# Nanobody design notes: ABM domain-containing protein (Actinomycetota)

Target sequence, ABM domain-containing protein: MAAAIFEAALSAEQAAKLARLMEEGRSTRPAGVLTVALLYDGDRGQLVAIWKSRDALEQYVSETEVPRGRELMRKVGVEPTMTIVDVLDLG
Starting nanobody, numbered sequentially along the chain: QVQLQESGGGLVQAGGSLRLSCAASGNVFSILSMGWYRQAPGKEREFVAGIYSGGTSYADSVKGRFTISRDNAKNTVYLQMNSLKPEDTAVYYCAAKDRTNLDTYWGQGTQVTVSS

Co-folded model of the target and the binder:
Amino acid sequence: MAAAIFEAALSAEQAAKLARLMEEGRSTRPAGVLTVALLYDGDRGQLVAIWKSRDALEQYVSETEVPRGRELMRKVGVEPTMTIVDVLDLG
Amino acid sequence: QVQLQESGGGLVQAGGSLRLSCAASGNVFSILSMGWYRQAPGKEREFVAGIYSGGTSYADSVKGRFTISRDNAKNTVYLQMNSLKPEDTAVYYCAAKDRTNLDTYWGQGTQVTVSS
Repeated sequence: MAAAIFEAALSAEQAAKLARLMEEGRSTRPAGVLTVALLYDGDRGQLVAIWKSRDALEQYVSETEVPRGRELMRKVGVEPTMTIVDVLDLG
Repeated sequence: QVQLQESGGGLVQAGGSLRLSCAASGNVFSILSMGWYRQAPGKEREFVAGIYSGGTSYADSVKGRFTISRDNAKNTVYLQMNSLKPEDTAVYYCAAKDRTNLDTYWGQGTQVTVSS
């Protein structure tokens, strides 16, 4: 398993809007996504997408000009950083 | 910090073939994947083919006609385009995904024109 992590500074209003957009778009998630979390500490937001495999995530990235998490964060007015990490354990 | 240079575009009759090349230079170690997009006049840019560590992928409209391949020693990817159709007419862009932030680097584009 692997994760895509999108991170940006978000106001409370931006975080709330992002959560609504994620709920509205839940049915259109890429097929390889197992689960997605939006984390917010009052300053920074992290959208964490868990993918069934690193291969599925890397294939999606290779096929996609603007990854879904970057697209969503741009809709609330921010430019995220994006990283790919291995998921060594998921409980 | 990565530069991409396309070549091989041109004018060809329907049913013909072309081979596109894209040479990468600069910080080529940072490249996670490479691929091709195309943009026809008045349309949005669309994915054509990609190559990454796990293999290759193709848009449905080009499967069976186009083949992407890579020469790692030359940091070059190729797009073999066979059985070309007028609807394949577009500017073809080489793209590379940077492993650090997954930003996309773009080439300048090369024109492919398929006449009927």

The structures described here are computed models, and whether each mutation raised, lowered or preserved binding was likewise judged by computation, not measured at the bench.

1. The first candidate carried S53H/K97N/N101Q, made on the starting nanobody, which served as the first reference. S53, in CDR2, hydrogen-bonded to the target's helical E58. In CDR3, the K97 side chain packed against V61 and hydrogen-bonded to the backbone of T64 and E65, while N101 packed on T81, bonded to the backbone of M82 through its side chain, and bonded to R70 through its own backbone. Introduced into this binder, S53H/K97N/N101Q was predicted to be a large setback for binding, so the reference stayed as it was. H53 and Q101 kept only marginal contact, N97 reached the backbone of V61 instead of the loop, and the D103 salt bridge with R70 disappeared. The likely cause is the combined loss of polar contacts, though the three mutations cannot be separated.

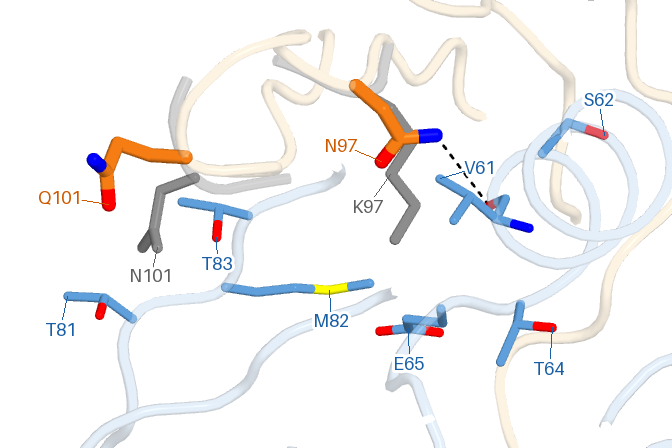
Close-up of K97N and N101Q, with the old side chains in gray, the new ones in orange and target residues V61, S62, T64, E65, T81, M82 and T83 in blue. The close-ups each come from a single predicted structure, whose polar contacts are dashed; a bond that most other predictions lack is treated as absent in the text.

2. The next candidate was T100N, a single mutation in CDR3. T100 sat at the edge of the interface, only just within reach of M82 and T83 on a target strand. Relative to the reference, T100N weakened the predicted association with the target, and it was not carried forward. N100 made the same marginal contacts as T100. The difference lay next door: N101 lost its packing on T81 and its side-chain bond to the M82 backbone, while L102 gained packing on P67. The mutation probably did its harm indirectly, by disturbing its neighbor.

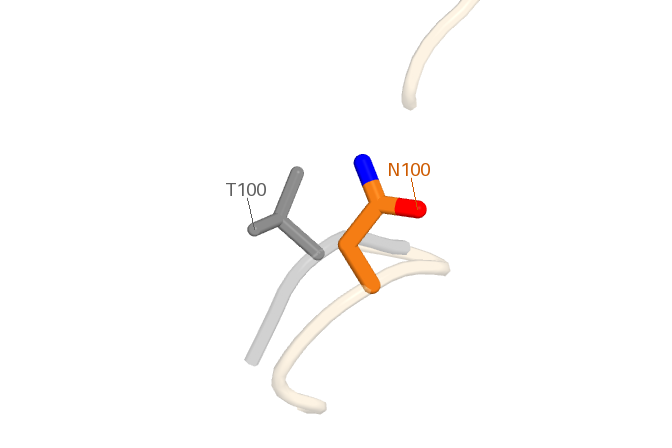
Close-up of T100N, where no target residue is close enough to be drawn.

3. N101L came next, again on the starting sequence. The asparagine side chain packed on T81 and hydrogen-bonded to the backbone of M82, and the residue's own backbone bonded to R70. N101L was expected to weaken binding, and the reference was retained. L101 kept the backbone bond to R70 but lost both side-chain contacts. A plausible reason is that leucine, being nonpolar, cannot replace the hydrogen bond that asparagine made to the strand.

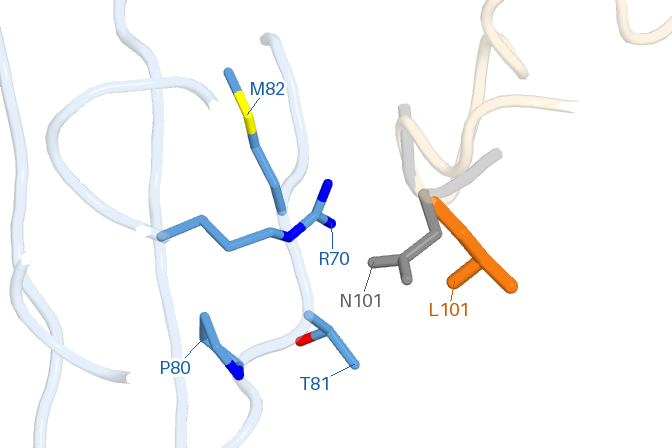
Close-up of N101L with target residues R70, P80, T81 and M82.

4. N101T put a smaller polar residue at the same CDR3 position, replacing the same asparagine contacts with T81, M82 and R70. The N101T variant, set against the reference, was predicted to be a weaker binder of the target, and the asparagine stayed. As with leucine, only the backbone bond to R70 survived. Threonine can hydrogen-bond, but its shorter side chain probably could not reach what asparagine reached.

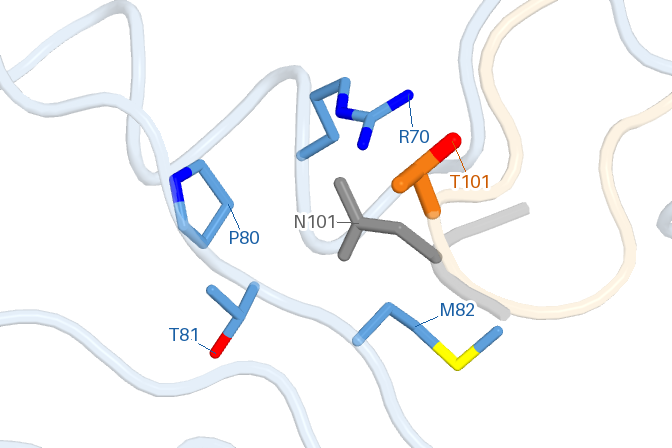
Close-up of N101T with target residues R70, P80, T81 and M82.

5. This candidate combined Y52K/N101H/L102I. Y52, in CDR2, lay across the target helix, packing on D55, E58, Q59 and S62 and hydrogen-bonding to Q59. N101 made the strand and R70 contacts already described. L102 packed on V61, M82 and I84, and its backbone bonded to R70. Introduced into this binder, Y52K/N101H/L102I was predicted to be a large setback for binding, and none of the three was kept. The variant could not be placed on the target with confidence, so its new contacts cannot be read. Losing the aromatic ring at 52 may have contributed, but the candidate does not isolate it.

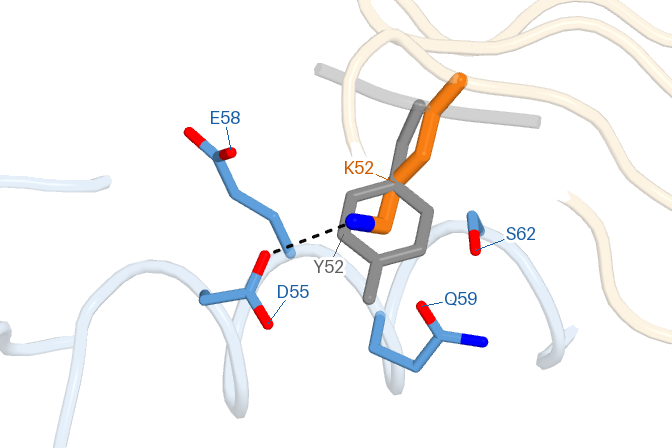
Close-up of Y52K with target residues D55, E58, Q59 and S62.

6. V28T/T100D/N101T was tried next. V28, in CDR1, had no steady contact with the target, T100 was marginal to M82 and T83, and N101 held T81, M82 and R70. Relative to the reference, V28T/T100D/N101T weakened the predicted association with the target, leaving the reference unchanged. T28 remained out of contact, D100 stayed marginal, and T101 kept only its backbone bond to R70. The loss of the asparagine side-chain contacts is the most visible change and matches what N101T did alone, although a contribution from D100 cannot be excluded.

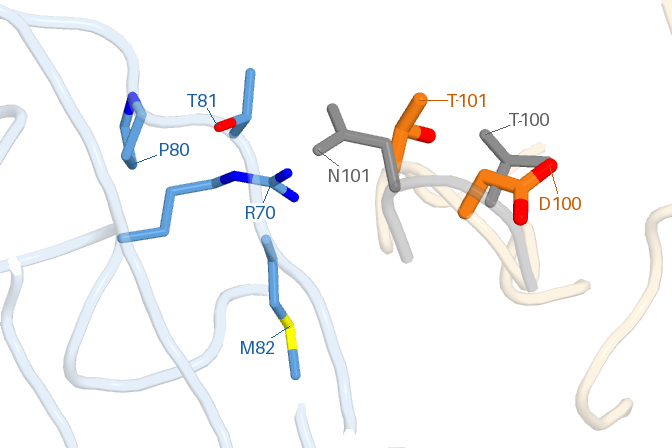
Close-up of T100D and N101T with target residues R70, P80, T81 and M82.

7. L32N/Y52L/N101Q changed all three CDRs. L32, in CDR1, was in marginal contact with E58, V61 and I84. Y52 packed along the helix and bonded to Q59, and N101 contacted the strand and R70. L32N/Y52L/N101Q was expected to weaken binding severely, and the reference stood. No reliable placement emerged, so there are no new contacts to interpret. Leucine at 52 is greasy but has neither an aromatic ring nor a hydroxyl, which may be part of the problem; the other two mutations are equally open to blame.

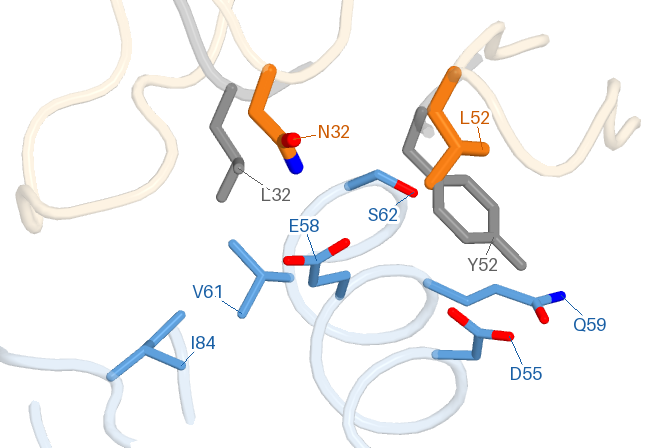
Close-up of L32N and Y52L with target residues D55, E58, Q59, V61, S62 and I84.

8. Y52W tested the CDR2 tyrosine by itself, swapping one aromatic residue for a larger one. Y52 packed on D55, E58, Q59 and S62 and hydrogen-bonded to Q59. The Y52W variant, set against the reference, was predicted to be an equivalent binder of the target, and the tyrosine was kept. W52 packed on E58 and Q59 and hydrogen-bonded to D55 instead of Q59, while the salt bridge between D103 and R70 was lost. Tryptophan probably held its own because it is still a large aromatic that can also hydrogen-bond.

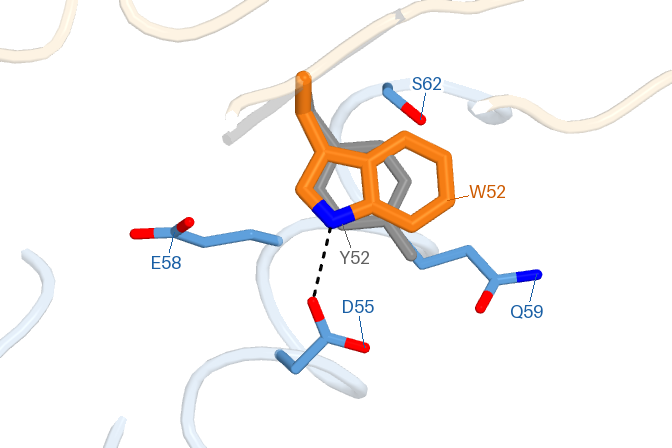
Close-up of Y52W with target residues D55, E58, Q59 and S62.

9. S33Q/L102M/T104K followed. S33, in CDR1, packed on S62; L102 packed on V61, M82 and I84 and bonded to R70 through its backbone; T104, in CDR3, was only marginally near E65. Introduced into this binder, S33Q/L102M/T104K was predicted to be a large setback for binding, and the reference was unaltered. Yet the model showed new contacts: Q33 bonded to the backbone of E58 and S62, and K104 packed on E65 and bonded to the backbone of T64. Against that, L102's backbone bond to R70, Y52's bond to Q59 and K97's bond to the E65 backbone were gone. The contacts do not fully explain so large a drop.

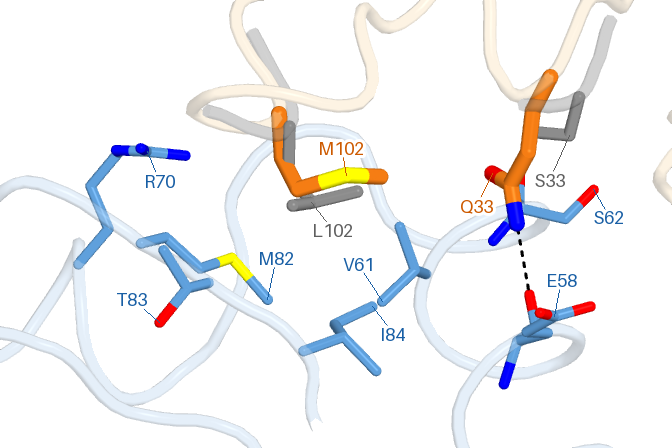
Close-up of S33Q and L102M with target residues E58, V61, S62, R70, M82, T83 and I84.

10. L102I changed only the shape of a CDR3 side chain. L102 packed on V61 from the helix and on M82 and I84 from the strand, with its backbone bonded to R70. Relative to the reference, L102I strengthened the predicted association with the target, and the L102I nanobody became the new reference. I102 kept every one of those contacts, so the contact pattern does not account for the gain. One possibility is that isoleucine, branched closer to the backbone, fills this nonpolar site a little better.

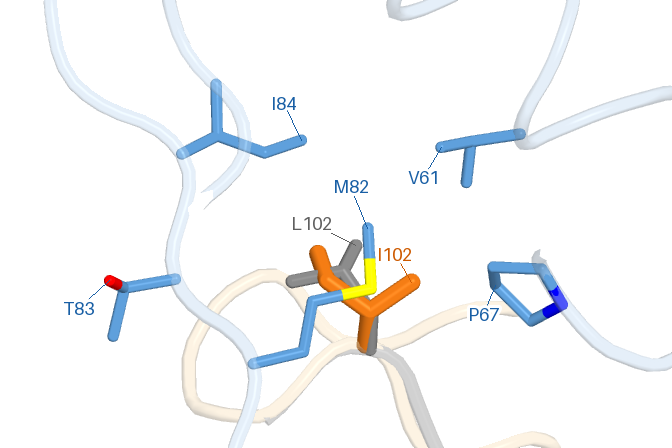
Close-up of L102I with target residues V61, P67, M82, T83 and I84.

11. N101K was made on the reference now carrying I102. N101 still packed on T81, bonded to the M82 backbone through its side chain and bonded to R70 through its own backbone. N101K was expected to weaken binding by a wide margin, and the asparagine was retained. K101 kept only the backbone bond to R70. Besides losing asparagine's side-chain contacts, lysine placed a positive charge near the positively charged R70, which may explain the size of the drop.

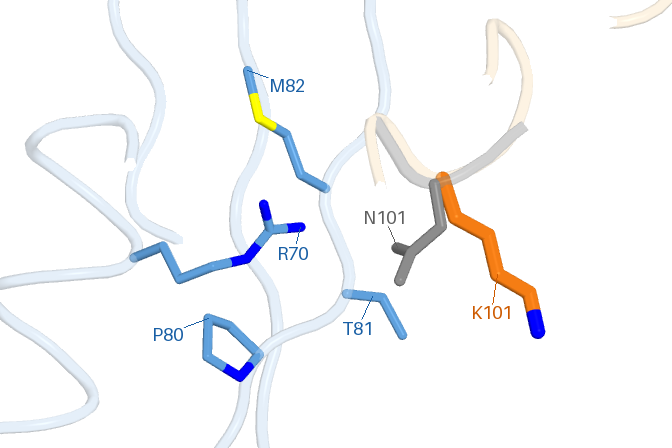
Close-up of N101K with target residues R70, P80, T81 and M82.

12. S53N/S57T/T100I joined two CDR2 mutations to one in CDR3. S53 hydrogen-bonded to E58, S57 packed on and hydrogen-bonded to E63, and T100 was marginal to M82 and T83. The S53N/S57T/T100I variant, set against the reference, was predicted to be a stronger binder of the target, and all three mutations were carried forward with I102. N53 lost the bond to E58 and I100 stayed marginal, but T57 kept its contacts with E63 and added packing on Q59. Threonine's extra methyl group offers a likely reason for that packing, though the gain cannot be assigned to any one mutation.

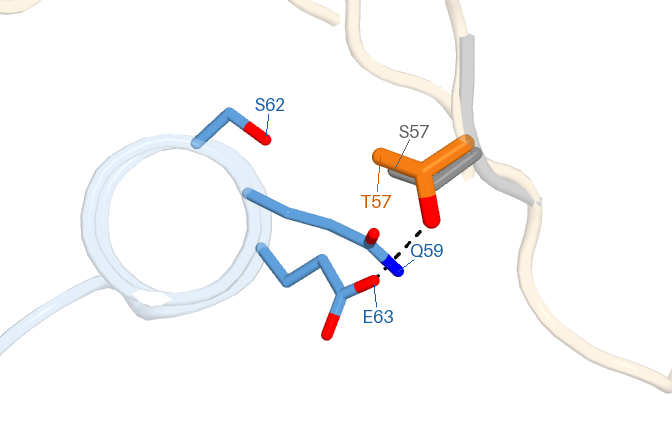
Close-up of S57T with target residues Q59, S62 and E63.

13. Y52D/T57E/D103G was built on this updated reference. Y52 packed on E58, Q59 and S62 and bonded to Q59, T57 packed on Q59 and E63 and bonded to E63, and D103, in CDR3, formed a salt bridge with R70. Introduced into this binder, Y52D/T57E/D103G was predicted to be a large setback for binding, and the reference was kept. The variant had no dependable pose. Charge offers a likely reason: two new acids would face a helix already rich in D55, E58 and E63, while the acid suited to R70 was removed.

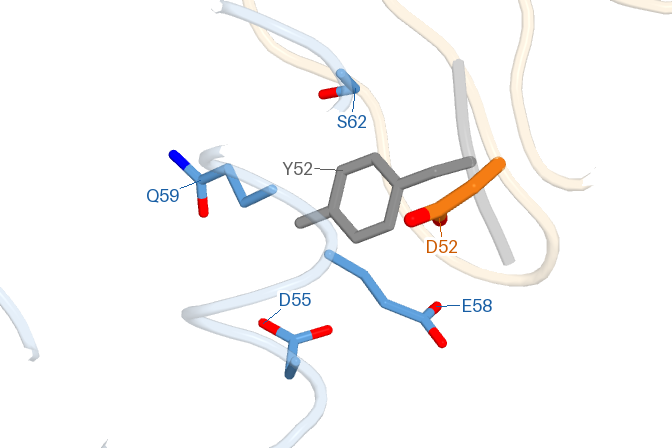
Close-up of Y52D, laid onto the earlier design's pose, with target residues D55, E58, Q59 and S62.

14. L32N/Y52H/G54R came next. L32 was marginal to E58, V61 and I84, Y52 covered E58, Q59 and S62, and G54, in CDR2, was just within reach of D55. Relative to the reference, L32N/Y52H/G54R greatly weakened the predicted association with the target, and nothing was carried over. The modelled complex was too uncertain to show new contacts. An arginine near D55 might look attractive on charge alone, but any such benefit did not rescue the combination, and the contacts cannot say which mutation did the damage.

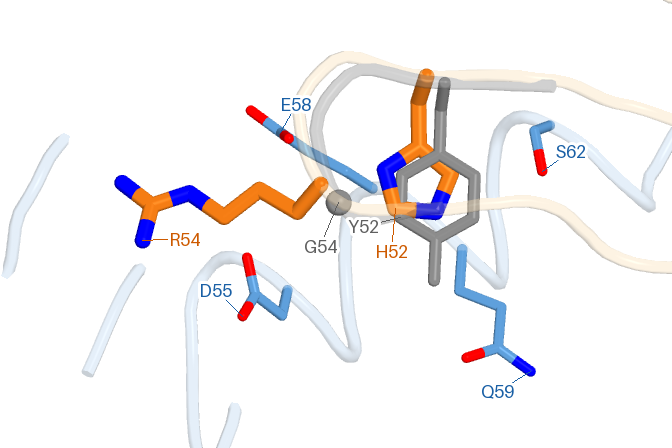
Close-up of Y52H and G54R with target residues D55, E58, Q59 and S62.

15. T57R/K97S/N101F touched both CDR2 and CDR3. T57 held Q59 and E63, K97 packed on V61 and bonded to the backbone of T64 and E65, and N101 bonded to the M82 backbone with its side chain and to R70 with its backbone. T57R/K97S/N101F was expected to weaken binding drastically, and the reference was preserved. Again, no trustworthy arrangement was found. Serine is too short to replace lysine's reach, and phenylalanine lacks asparagine's polar group, so lost hydrogen bonds are a reasonable suspicion.

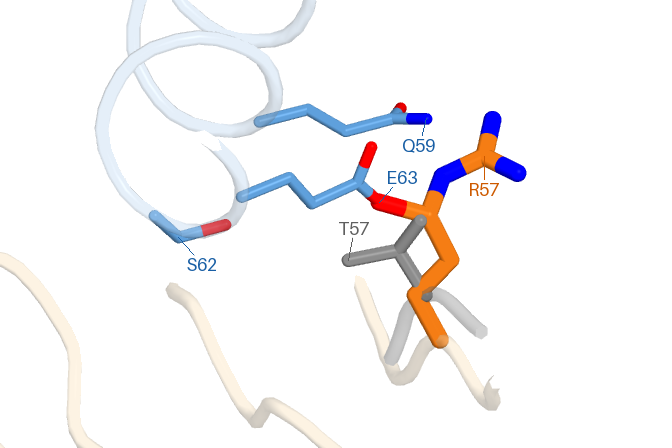
Close-up of T57R with target residues Q59, S62 and E63.

16. I102V trimmed the CDR3 isoleucine slightly. I102 packed on V61, M82 and I84 and bonded to R70 through its backbone. The I102V variant, set against the reference, was predicted to be an equivalent binder of the target, and isoleucine stayed in place. V102 reproduced all of those contacts. Valine is also nonpolar and branched near the backbone, which probably explains why the site tolerated it.

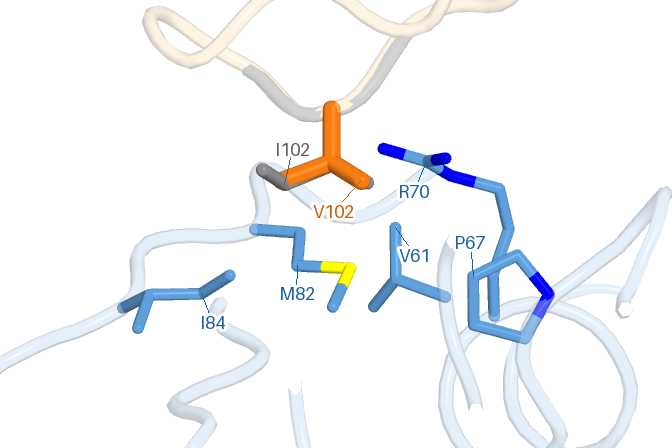
Close-up of I102V with target residues V61, P67, R70, M82 and I84.

17. S33L/Y52L/N101R was then introduced. S33 packed on S62, Y52 packed on E58, Q59 and S62 and bonded to Q59, and N101 joined the M82 backbone and R70. Introduced into this binder, S33L/Y52L/N101R was predicted to be a large setback for binding, and the reference was not replaced. The variant settled into no clear pose. The swap removed polar groups at 33 and 52 and brought a positive charge near R70, any of which could have contributed.

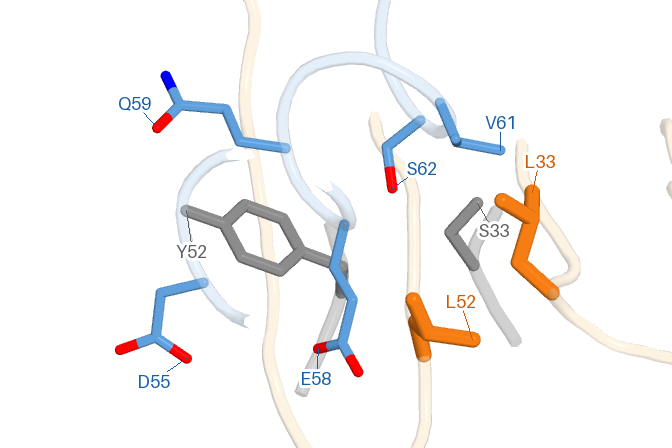
Close-up of S33L and Y52L with target residues D55, E58, Q59, V61 and S62.

18. Y52Q tested position 52 alone once more, this time with a polar, non-aromatic residue. Y52 packed on E58, Q59 and S62 and hydrogen-bonded to Q59. Relative to the reference, Y52Q weakened the predicted association with the target, and the tyrosine remained. Q52 made a hydrogen bond to S62 but lost the packing, and nearby T57 lost its contacts with E63. Glutamine can hydrogen-bond but has no aromatic surface, which likely explains the loss.

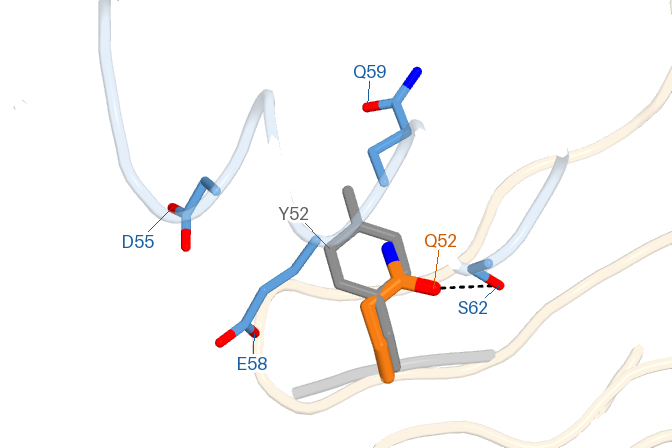
Close-up of Y52Q with target residues D55, E58, Q59 and S62.

The best design overall was the reference from candidate 12, carrying S53N/S57T/T100I/L102I and predicted to bind better than the starting nanobody.

Final nanobody sequence: QVQLQESGGGLVQAGGSLRLSCAASGNVFSILSMGWYRQAPGKEREFVAGIYNGGTTYADSVKGRFTISRDNAKNTVYLQMNSLKPEDTAVYYCAAKDRINIDTYWGQGTQVTVSS

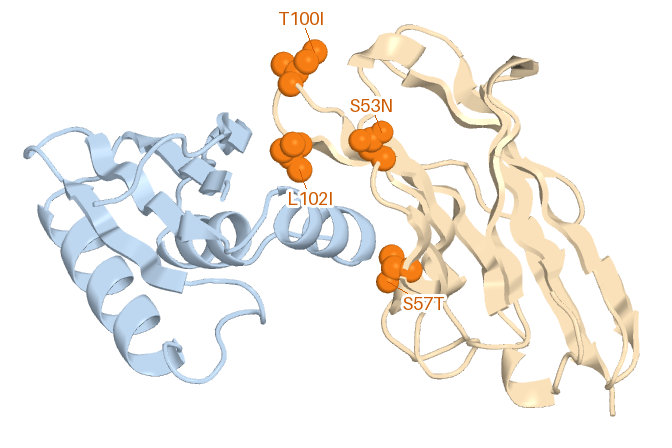
The whole final complex, with the target in pale blue, the binder in pale orange and the side chains that differ from the start as orange spheres.

What this target wants from a binder, as far as the predictions go, is a large aromatic on its helix, a compact greasy residue between helix and strand, and well-placed polar groups around them. At position 52 they favor tyrosine, with tryptophan equivalent; glutamine was weaker by itself, and lysine, leucine, aspartate and histidine appeared only in combinations that fared far worse. At 102 they favor isoleucine or valine over leucine, against V61, M82 and I84. Methionine there is unresolved, having been tried only in a failing combination.

At 101 the predictions favor asparagine, whose side chain reaches the M82 backbone. Leucine, threonine and lysine were each weaker alone, lysine most of all, so extra positive charge near R70 is best avoided. Glutamine, histidine, phenylalanine and arginine were never tested there singly. Next to it, asparagine at 100 was unfavorable, while isoleucine was accepted as part of a better combination.

Threonine at 57, beside Q59 and E63, also arrived in that combination, so its own share is unknown. Lysine at 97 is worth keeping for its contacts with V61 and the T64–E65 backbone, though its replacements were only tried alongside other mutations. An acid at 103 suits R70, but the Y52W result suggests that this salt bridge is not always essential. The framework residues Y37, R45, F47 and W106, gathered around E63, T64 and E65, were never varied; their contacts, including the salt bridge from R45 to E65, argue for leaving them alone. Added acids facing D55, E58 and E63 are a sensible thing to avoid on charge grounds, though they too were tested only in combination.